A methionine lies exposed on a helix of the target, a HEPN domain-containing protein, offering a nonpolar foothold among glutamates, lysines and arginines. The nanobody variants compared here are modelled against this surface. All structures and binding effects come from computation and would have to be checked by experiment.

Target sequence: MSRKLIERRIEKAESTFMEGLRLFEMGYYNGAVNRFYYAAFHGMRAVLATKELDSSKHSGVISLFNRYFIKPGLISKRASKTVTKLFSERSHADYDDFKVFHRAEVEKLKEDVREFLKEIKDVISEQI

Starting nanobody: EVQLVESGGGLVQAGGSLRLFCAASGFTDLFTTIAWLRQAPGKRREWVADIFSLGTTYYADSVKDRFTISRDNAKNTVSLQMNSLKPEDTAIYFCARIDVLTVDLSGGPDEFKAYWGQGTQVTVSS

Co-folded model of the target and the binder:
């Protein structure tokens, strides 16, 4: 039961990341940032499911992830920084009409999320 | 080692249908994403459809509602049902194994050489 949920959330994270890659290649950087945030968000939900944790709020998911995975050292503090940056950048991408994302910054974010999801999958394989 | 072989291509009249197959063998990777791409003469390869191991799918806008990607994990096959075919669907169709967390879409078709099948020709006549 929880293994099936974890696998579905991993697949959602990966398919969302792939959407971000496609938007990035088309030069639609605000959309790519949005997709990269949600890919990481689904990754956090996947790893939280290994401990039967969830929240209906994005901030709750982030708080649980930090408390149960970052603080105990199960996932790197670099991953925590990635999440914080994504949350801020998603808000700018969605609500700041004057925010222009440039390719170089979005490419760095892309690679940060790629590394984040790799770490998430590694941790999940250790927990299951 | 994973090997991919495409089949099912051919000549068909506009409005017709074809089903393409991609057979994968020999590899034990259970969470493999498979994509169909196509390349018309003188054009870049374009993404057509993706299917993830648990059945999540993606379609390019140009084929959405006409093409259906599916997989049969017991047979190690992925298929692409192509309906309402148009002359602009004429291309060599390739299946590719995608590692989502290592793929780099900024490269051309050569960036995916280790992941490509040989291709199958689809020709749609008017």
């Amino acid at each position: 039961m929880s293994r099936k949920l974890i696998e579905r959330r991993i697949e959602k994270a990966e398919s969302t990341f792939m959407e971000g890659l496609r938007l990035f290649e088309m030069g639609y950087y605000n959309g790519a940032v949005n997709r990269f945030y949600y890919a990481a968000f689904h990754g956090m939900r996947a790893v939280l499911a290994t401990k039967e944790l969830d929240s209906s709020k994005h901030s709750g998911v982030i708080s649980l992830f930090n408390r149960y995975f970052i603080k105990p050292g199960l996932i790197s503090k670099r991953a925590s920084k990635t999440v914080t940056k994504l949350f801020s950048e998603r808000s700018h991408a969605d609500y700041d009409d004057f925010k222009v994302f440039h390719r170089a910054e979005v490419e760095k974010l892309k690679e940060d999320v790629r590394e984040f999801l790799k770490e998430i999958k590694d941790v999940i394989s250790e927990q299951i | 080692e994973v090997q991919l072989v495409e089949s099912g291509g051919g000549l068909v009249q506009a409005g017709g249908s074809l089903r393409l197959f991609c057979a994968a063998s020999g590899f034990t990777d259970l969470f493999t994403t498979i994509a169909w791409l196509r390349q018309a003469p003188g054009k870049r390869r374009e993404w057509v459809a993706d299917i993830f191991s648990l059945g999540t799918t993606y379609y390019a806008d140009s084929v959405k509602d006409r093409f259906t990607i599916s997989r049969d994990n017991a047979k190690n096959t992925v298929s692409l049902q192509m309906n309402s075919l148009k002359p602009e669907d004429t291309a060599i169709y390739f299946c590719a194994r995608i590692d989502v967390l290592t793929v780099d879409l900024s490269g051309g078709p050569d960036e995916f050489k280790a992941y490509w099948g040989q291709g199958t020709q689809v020709t749609v006549s008017s």

Numbering runs sequentially along each chain, without an antibody scheme. Every replacement is in the binder and is judged against the working design, the best variant so far.

## Round 1: F52Y and V100I

With F52Y in CDR2 and V100I in CDR3, predicted affinity is far lower. Originally, F52 rests against target E11, E14 and S15, and V100 against E14 and M18. Both replacements add bulk and may crowd the helix, but the variant cannot be placed reliably, and neither can be blamed alone.

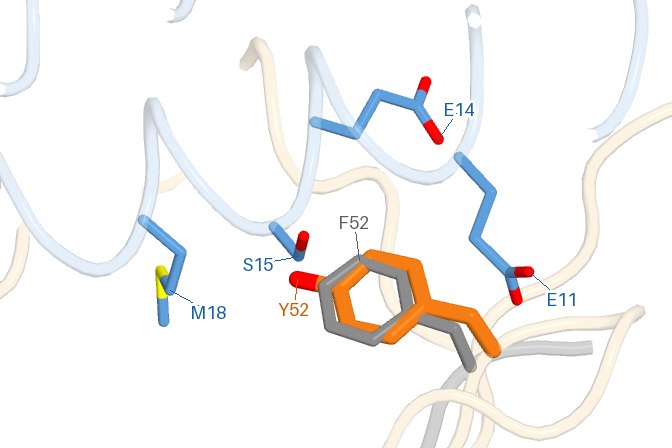
F52Y beside target E11, E14, S15 and M18, with the old side chain gray, the new one orange and target residues blue. Throughout, dashed lines are the polar contacts of just the one model drawn; the text counts only contacts that most of the models share.

## Round 2: G108P and D110E

The CDR3 pair G108P and D110E outperforms the start in silico, and both enter the working design. Neither position holds a steady target contact before or after. Proline might stiffen the loop, but the contacts leave the gain unexplained.

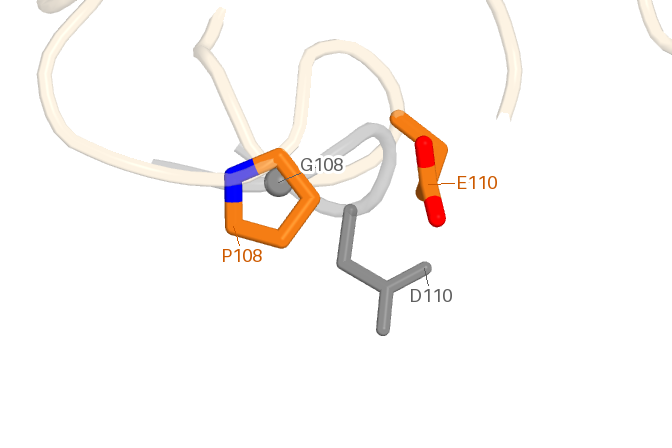
G108P and D110E, with no target residue near enough to draw.

## Round 3: L101I

L101I in CDR3 is inferior by the score. Isoleucine preserves the backbone hydrogen bond to target R114 and the packing against L117, K118 and K121, but loses F17. Branching nearer the backbone may fit this patch less well.

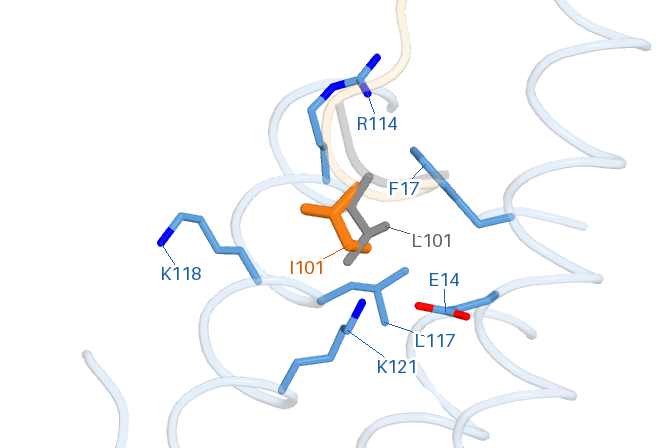
L101I among target E14, F17, R114, L117, K118 and K121.

## Round 4: Y58N

Y58N in CDR2 leaves predicted affinity about the same and is not retained. The ring's contact with target R22 gives way to a hydrogen bond with S15, while binder W47 moves from target M18 to R22. These exchanges may roughly cancel.

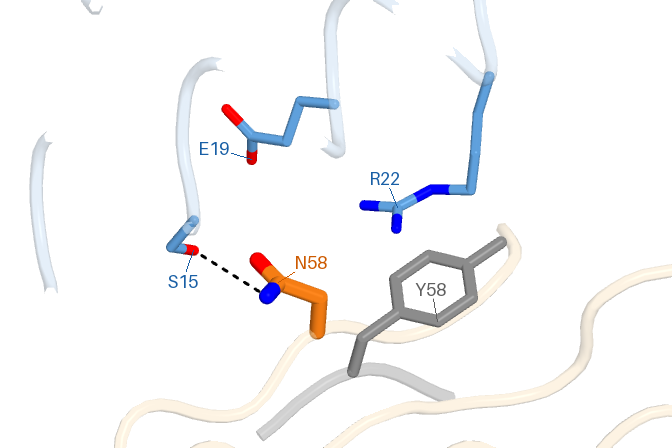
Y58N with target S15, E19 and R22.

## Round 5: L101F and L105Y

Combining L101F and L105Y in CDR3 gives a variant that underperforms severely in silico. In the working design, L101 meets target F17, L117, K118 and K121, while L105 meets M18, L21 and E25. No dependable model of the new complex emerges. One ring or both may be too bulky, but their effects cannot be separated here.

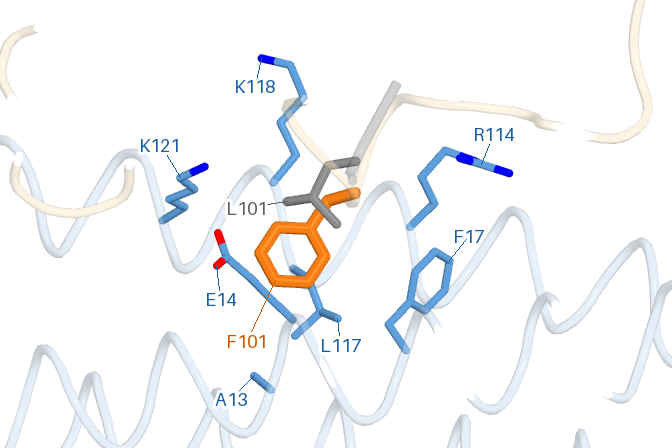
L101F near target F17, R114, L117, K118 and K121.

## Round 6: F52L and Y58K

F52L and Y58K together are about level with the working design by the score, and neither is kept. L52 maintains the packing against target E11, E14 and S15. K58 trades packing on target R22 for a hydrogen bond to S15 and a salt bridge to E19, though repulsion from the nearby R22 may offset these gains.

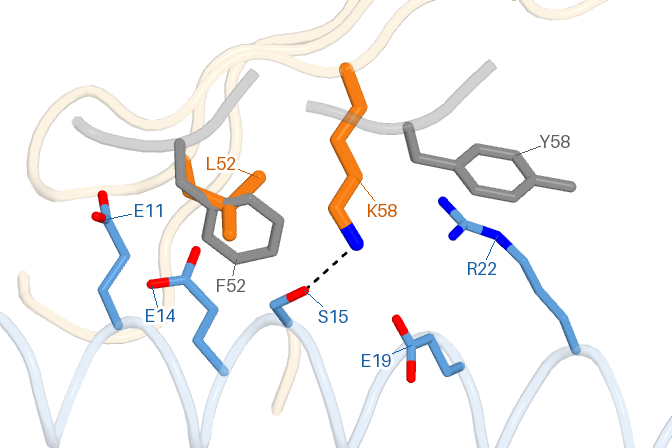
F52L and Y58K with target E11, E14, S15, E19 and R22.

## Round 7: L30K

Predicted affinity is essentially unchanged by L30K in CDR1, so leucine stays. Lysine forms a salt bridge with target E7 where leucine has no stable contact. Exposed ion pairs often barely repay the cost of shedding water, which may apply here.

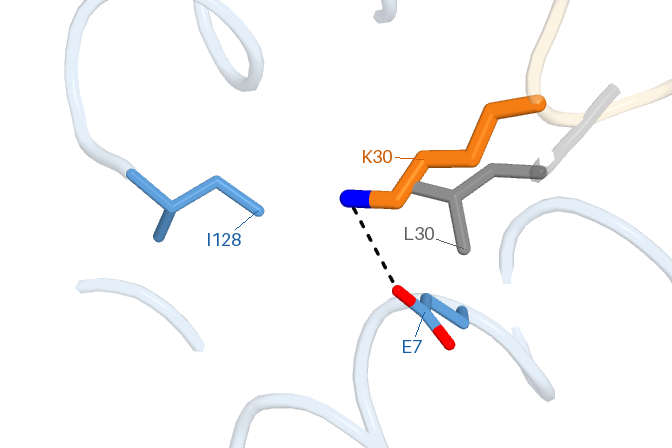
L30K with target E7 and I128.

## Round 8: T56G

T56G in CDR2 gives far higher predicted affinity and joins the working design. Threonine packs against target E11 and hydrogen-bonds to it, whereas glycine only grazes E19. The nanobody shifts: binder F52 leaves target E11 and E14, while in CDR1, D29 forms a salt bridge with target R8, F31 leans on that arginine, and T32 hydrogen-bonds to target E11. Removing a side chain, even a well-connected one, seems to let the whole binder settle more favorably.

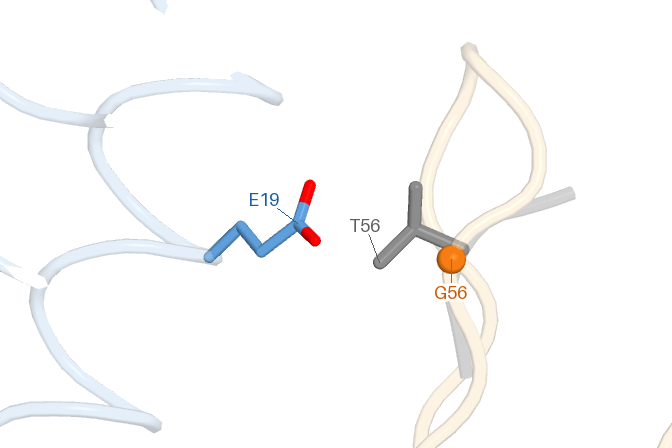
T56G near target E19, with the old binder superimposed on the new pose.

## Round 9: F31I and L105V

F31I in CDR1 with L105V in CDR3 is greatly inferior by the score. Beforehand, F31 lies against target R8, E11 and K12, and L105 spans M18, L21, R22 and E25. The smaller side chains may fall short of these partners, although the variant's placement is too uncertain to tell.

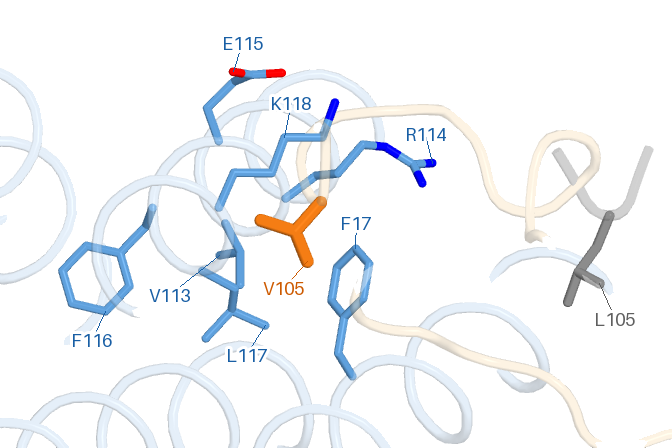
L105V overlaid on the earlier design's pose, with target residues including F17, R114, L117 and K118.

## Round 10: L105I

L105I alone makes predicted affinity much lower. Isoleucine still touches target M18 and L21 but loses R22 and E25, and binder T32 loses its hydrogen bond to target E11. Since leucine and isoleucine are isomers, shape appears to matter here beyond hydrophobicity.

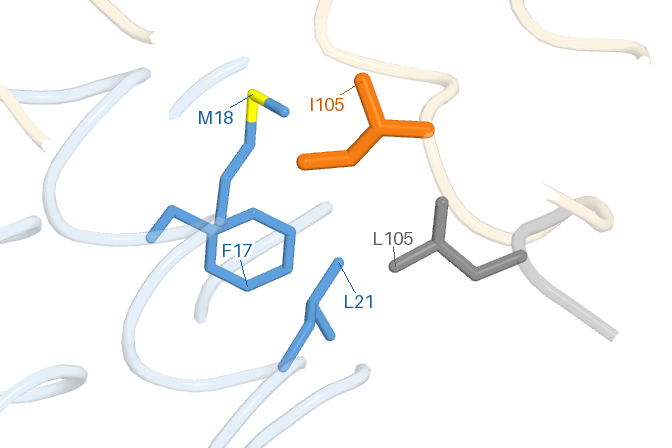
L105I with target F17, M18 and L21, the old binder superimposed on the new pose.

## Round 11: L54D and L105H

The variant bearing L54D in CDR2 and L105H underperforms by a wide margin in silico. L54 ordinarily packs against target K12. Aspartate could in principle pair with that lysine, but no trustworthy pose supports this. Both replacements put polar groups where leucines provide packing, a plausible cost at either site.

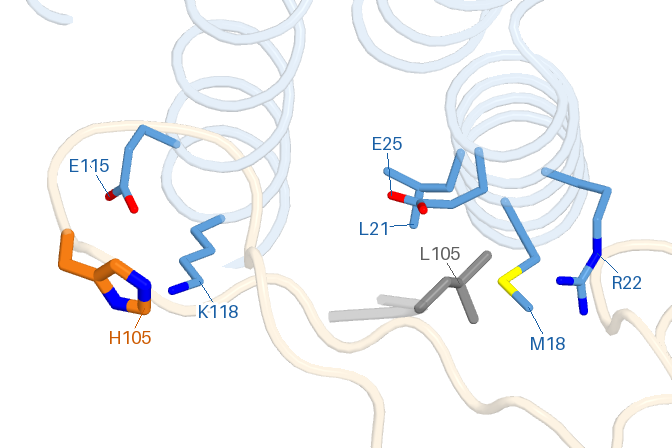
L105H overlaid on the earlier design's pose, with target residues including M18, L21, R22 and E25.

## Round 12: T32H and L105E

Predicted affinity is far lower with T32H and L105E. The first removes the hydroxyl of a residue bonded to target E11; the second introduces negative charge where leucine meets target M18, L21 and the acidic E25. Either could be costly, and the new contacts cannot be assigned with confidence.

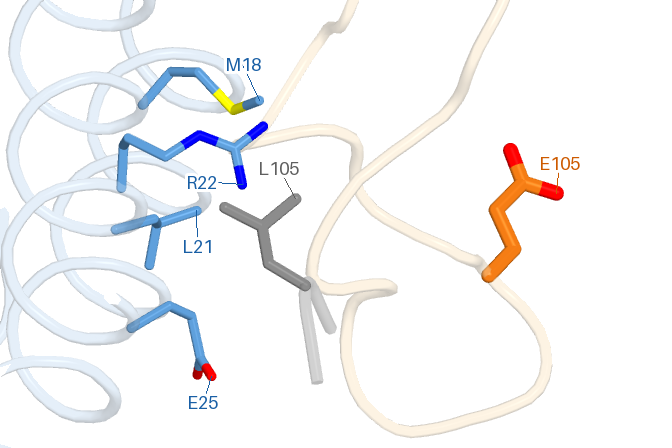
L105E overlaid on the earlier design's pose, with target M18, L21, R22 and E25.

## Round 13: T33V

T33V in CDR1 underperforms in silico. Threonine hydrogen-bonds to target S15 and touches M18, while valine, similar in size but lacking the hydroxyl, sustains neither contact. The binder shifts and its D29 loses the salt bridge to target R8, suggesting that the hydroxyl helps position CDR1.

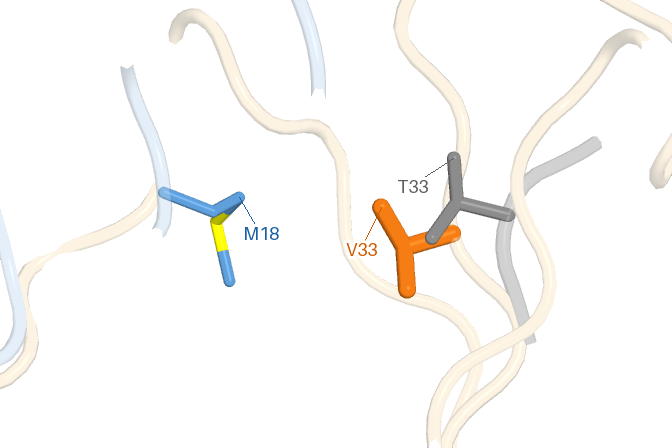
T33V beside target M18, with the old binder superimposed on the new pose.

## Round 14: S106H

By the score, S106H in CDR3 is far inferior. Histidine presses against target E25, which serine only brushes, but binder T32, T33 and Y58 respectively lose a hydrogen bond to target E11, packing on M18 and a hydrogen bond to E19. The larger side chain may gain its contact by disturbing the wider interface.

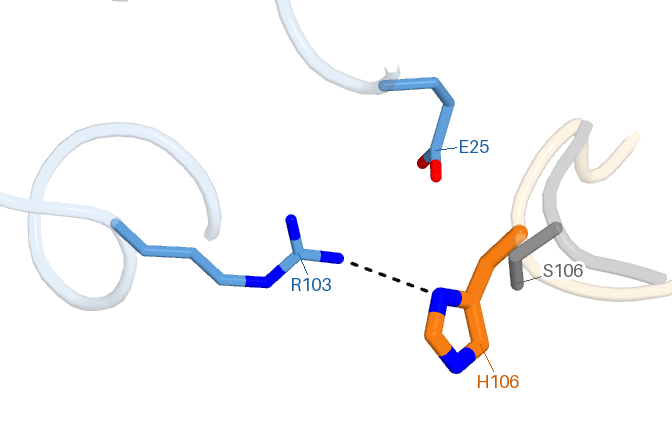
S106H with target E25 and R103.

## Round 15: L101Y

L101Y is superior by the score and is carried forward. Tyrosine gives up target F17 and the backbone hydrogen bond to R114, keeps L117 and K118, and adds packing against E14 and K121 along with a hydrogen bond to E14. A ring with a polar tip probably suits this partly nonpolar, partly charged patch.

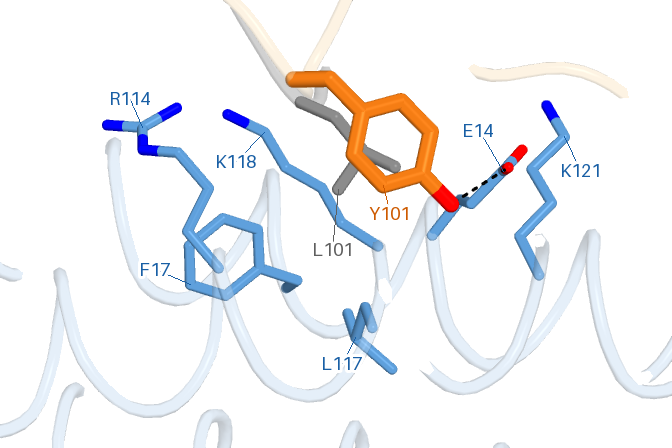
L101Y among target E14, F17, R114, L117, K118 and K121.

## The resulting design

The best design overall carries T56G, L101Y, G108P and D110E. Its predicted affinity is far higher than that of the start, and its interface is modelled with confidence.

Final nanobody: EVQLVESGGGLVQAGGSLRLFCAASGFTDLFTTIAWLRQAPGKRREWVADIFSLGGTYYADSVKDRFTISRDNAKNTVSLQMNSLKPEDTAIYFCARIDVYTVDLSGPPEEFKAYWGQGTQVTVSS

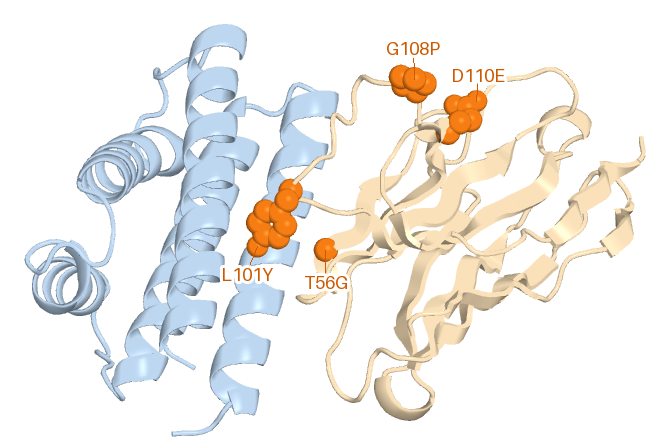
The whole final complex, with the target pale blue, the binder pale orange and side chains that differ from the start as orange spheres.

The predictions favor a binder that surrounds target M18 with nonpolar side chains, here F52, I98, V100, V103 and L105. Leucine is preferred at binder position 105: every variant replacing it fares far worse, although only isoleucine is tested alone. Tyrosine is favored at 101, a small hydroxyl-bearing residue at 33, and glycine at 56, while P108 and E110 are supported only as a pair.

Around this core, the model places salt bridges from binder D29 and D50 to target R8 and R22, hydrogen bonds from binder T33 and S53 to target S15 and from binder Y58 to target E19, and CDR3 backbone bonds to target R114. The predictions argue against isoleucine at binder positions 101 and 105, valine at 33 and a bulky histidine at 106, and they show no clear reward for adding lysine salt bridges at the rim.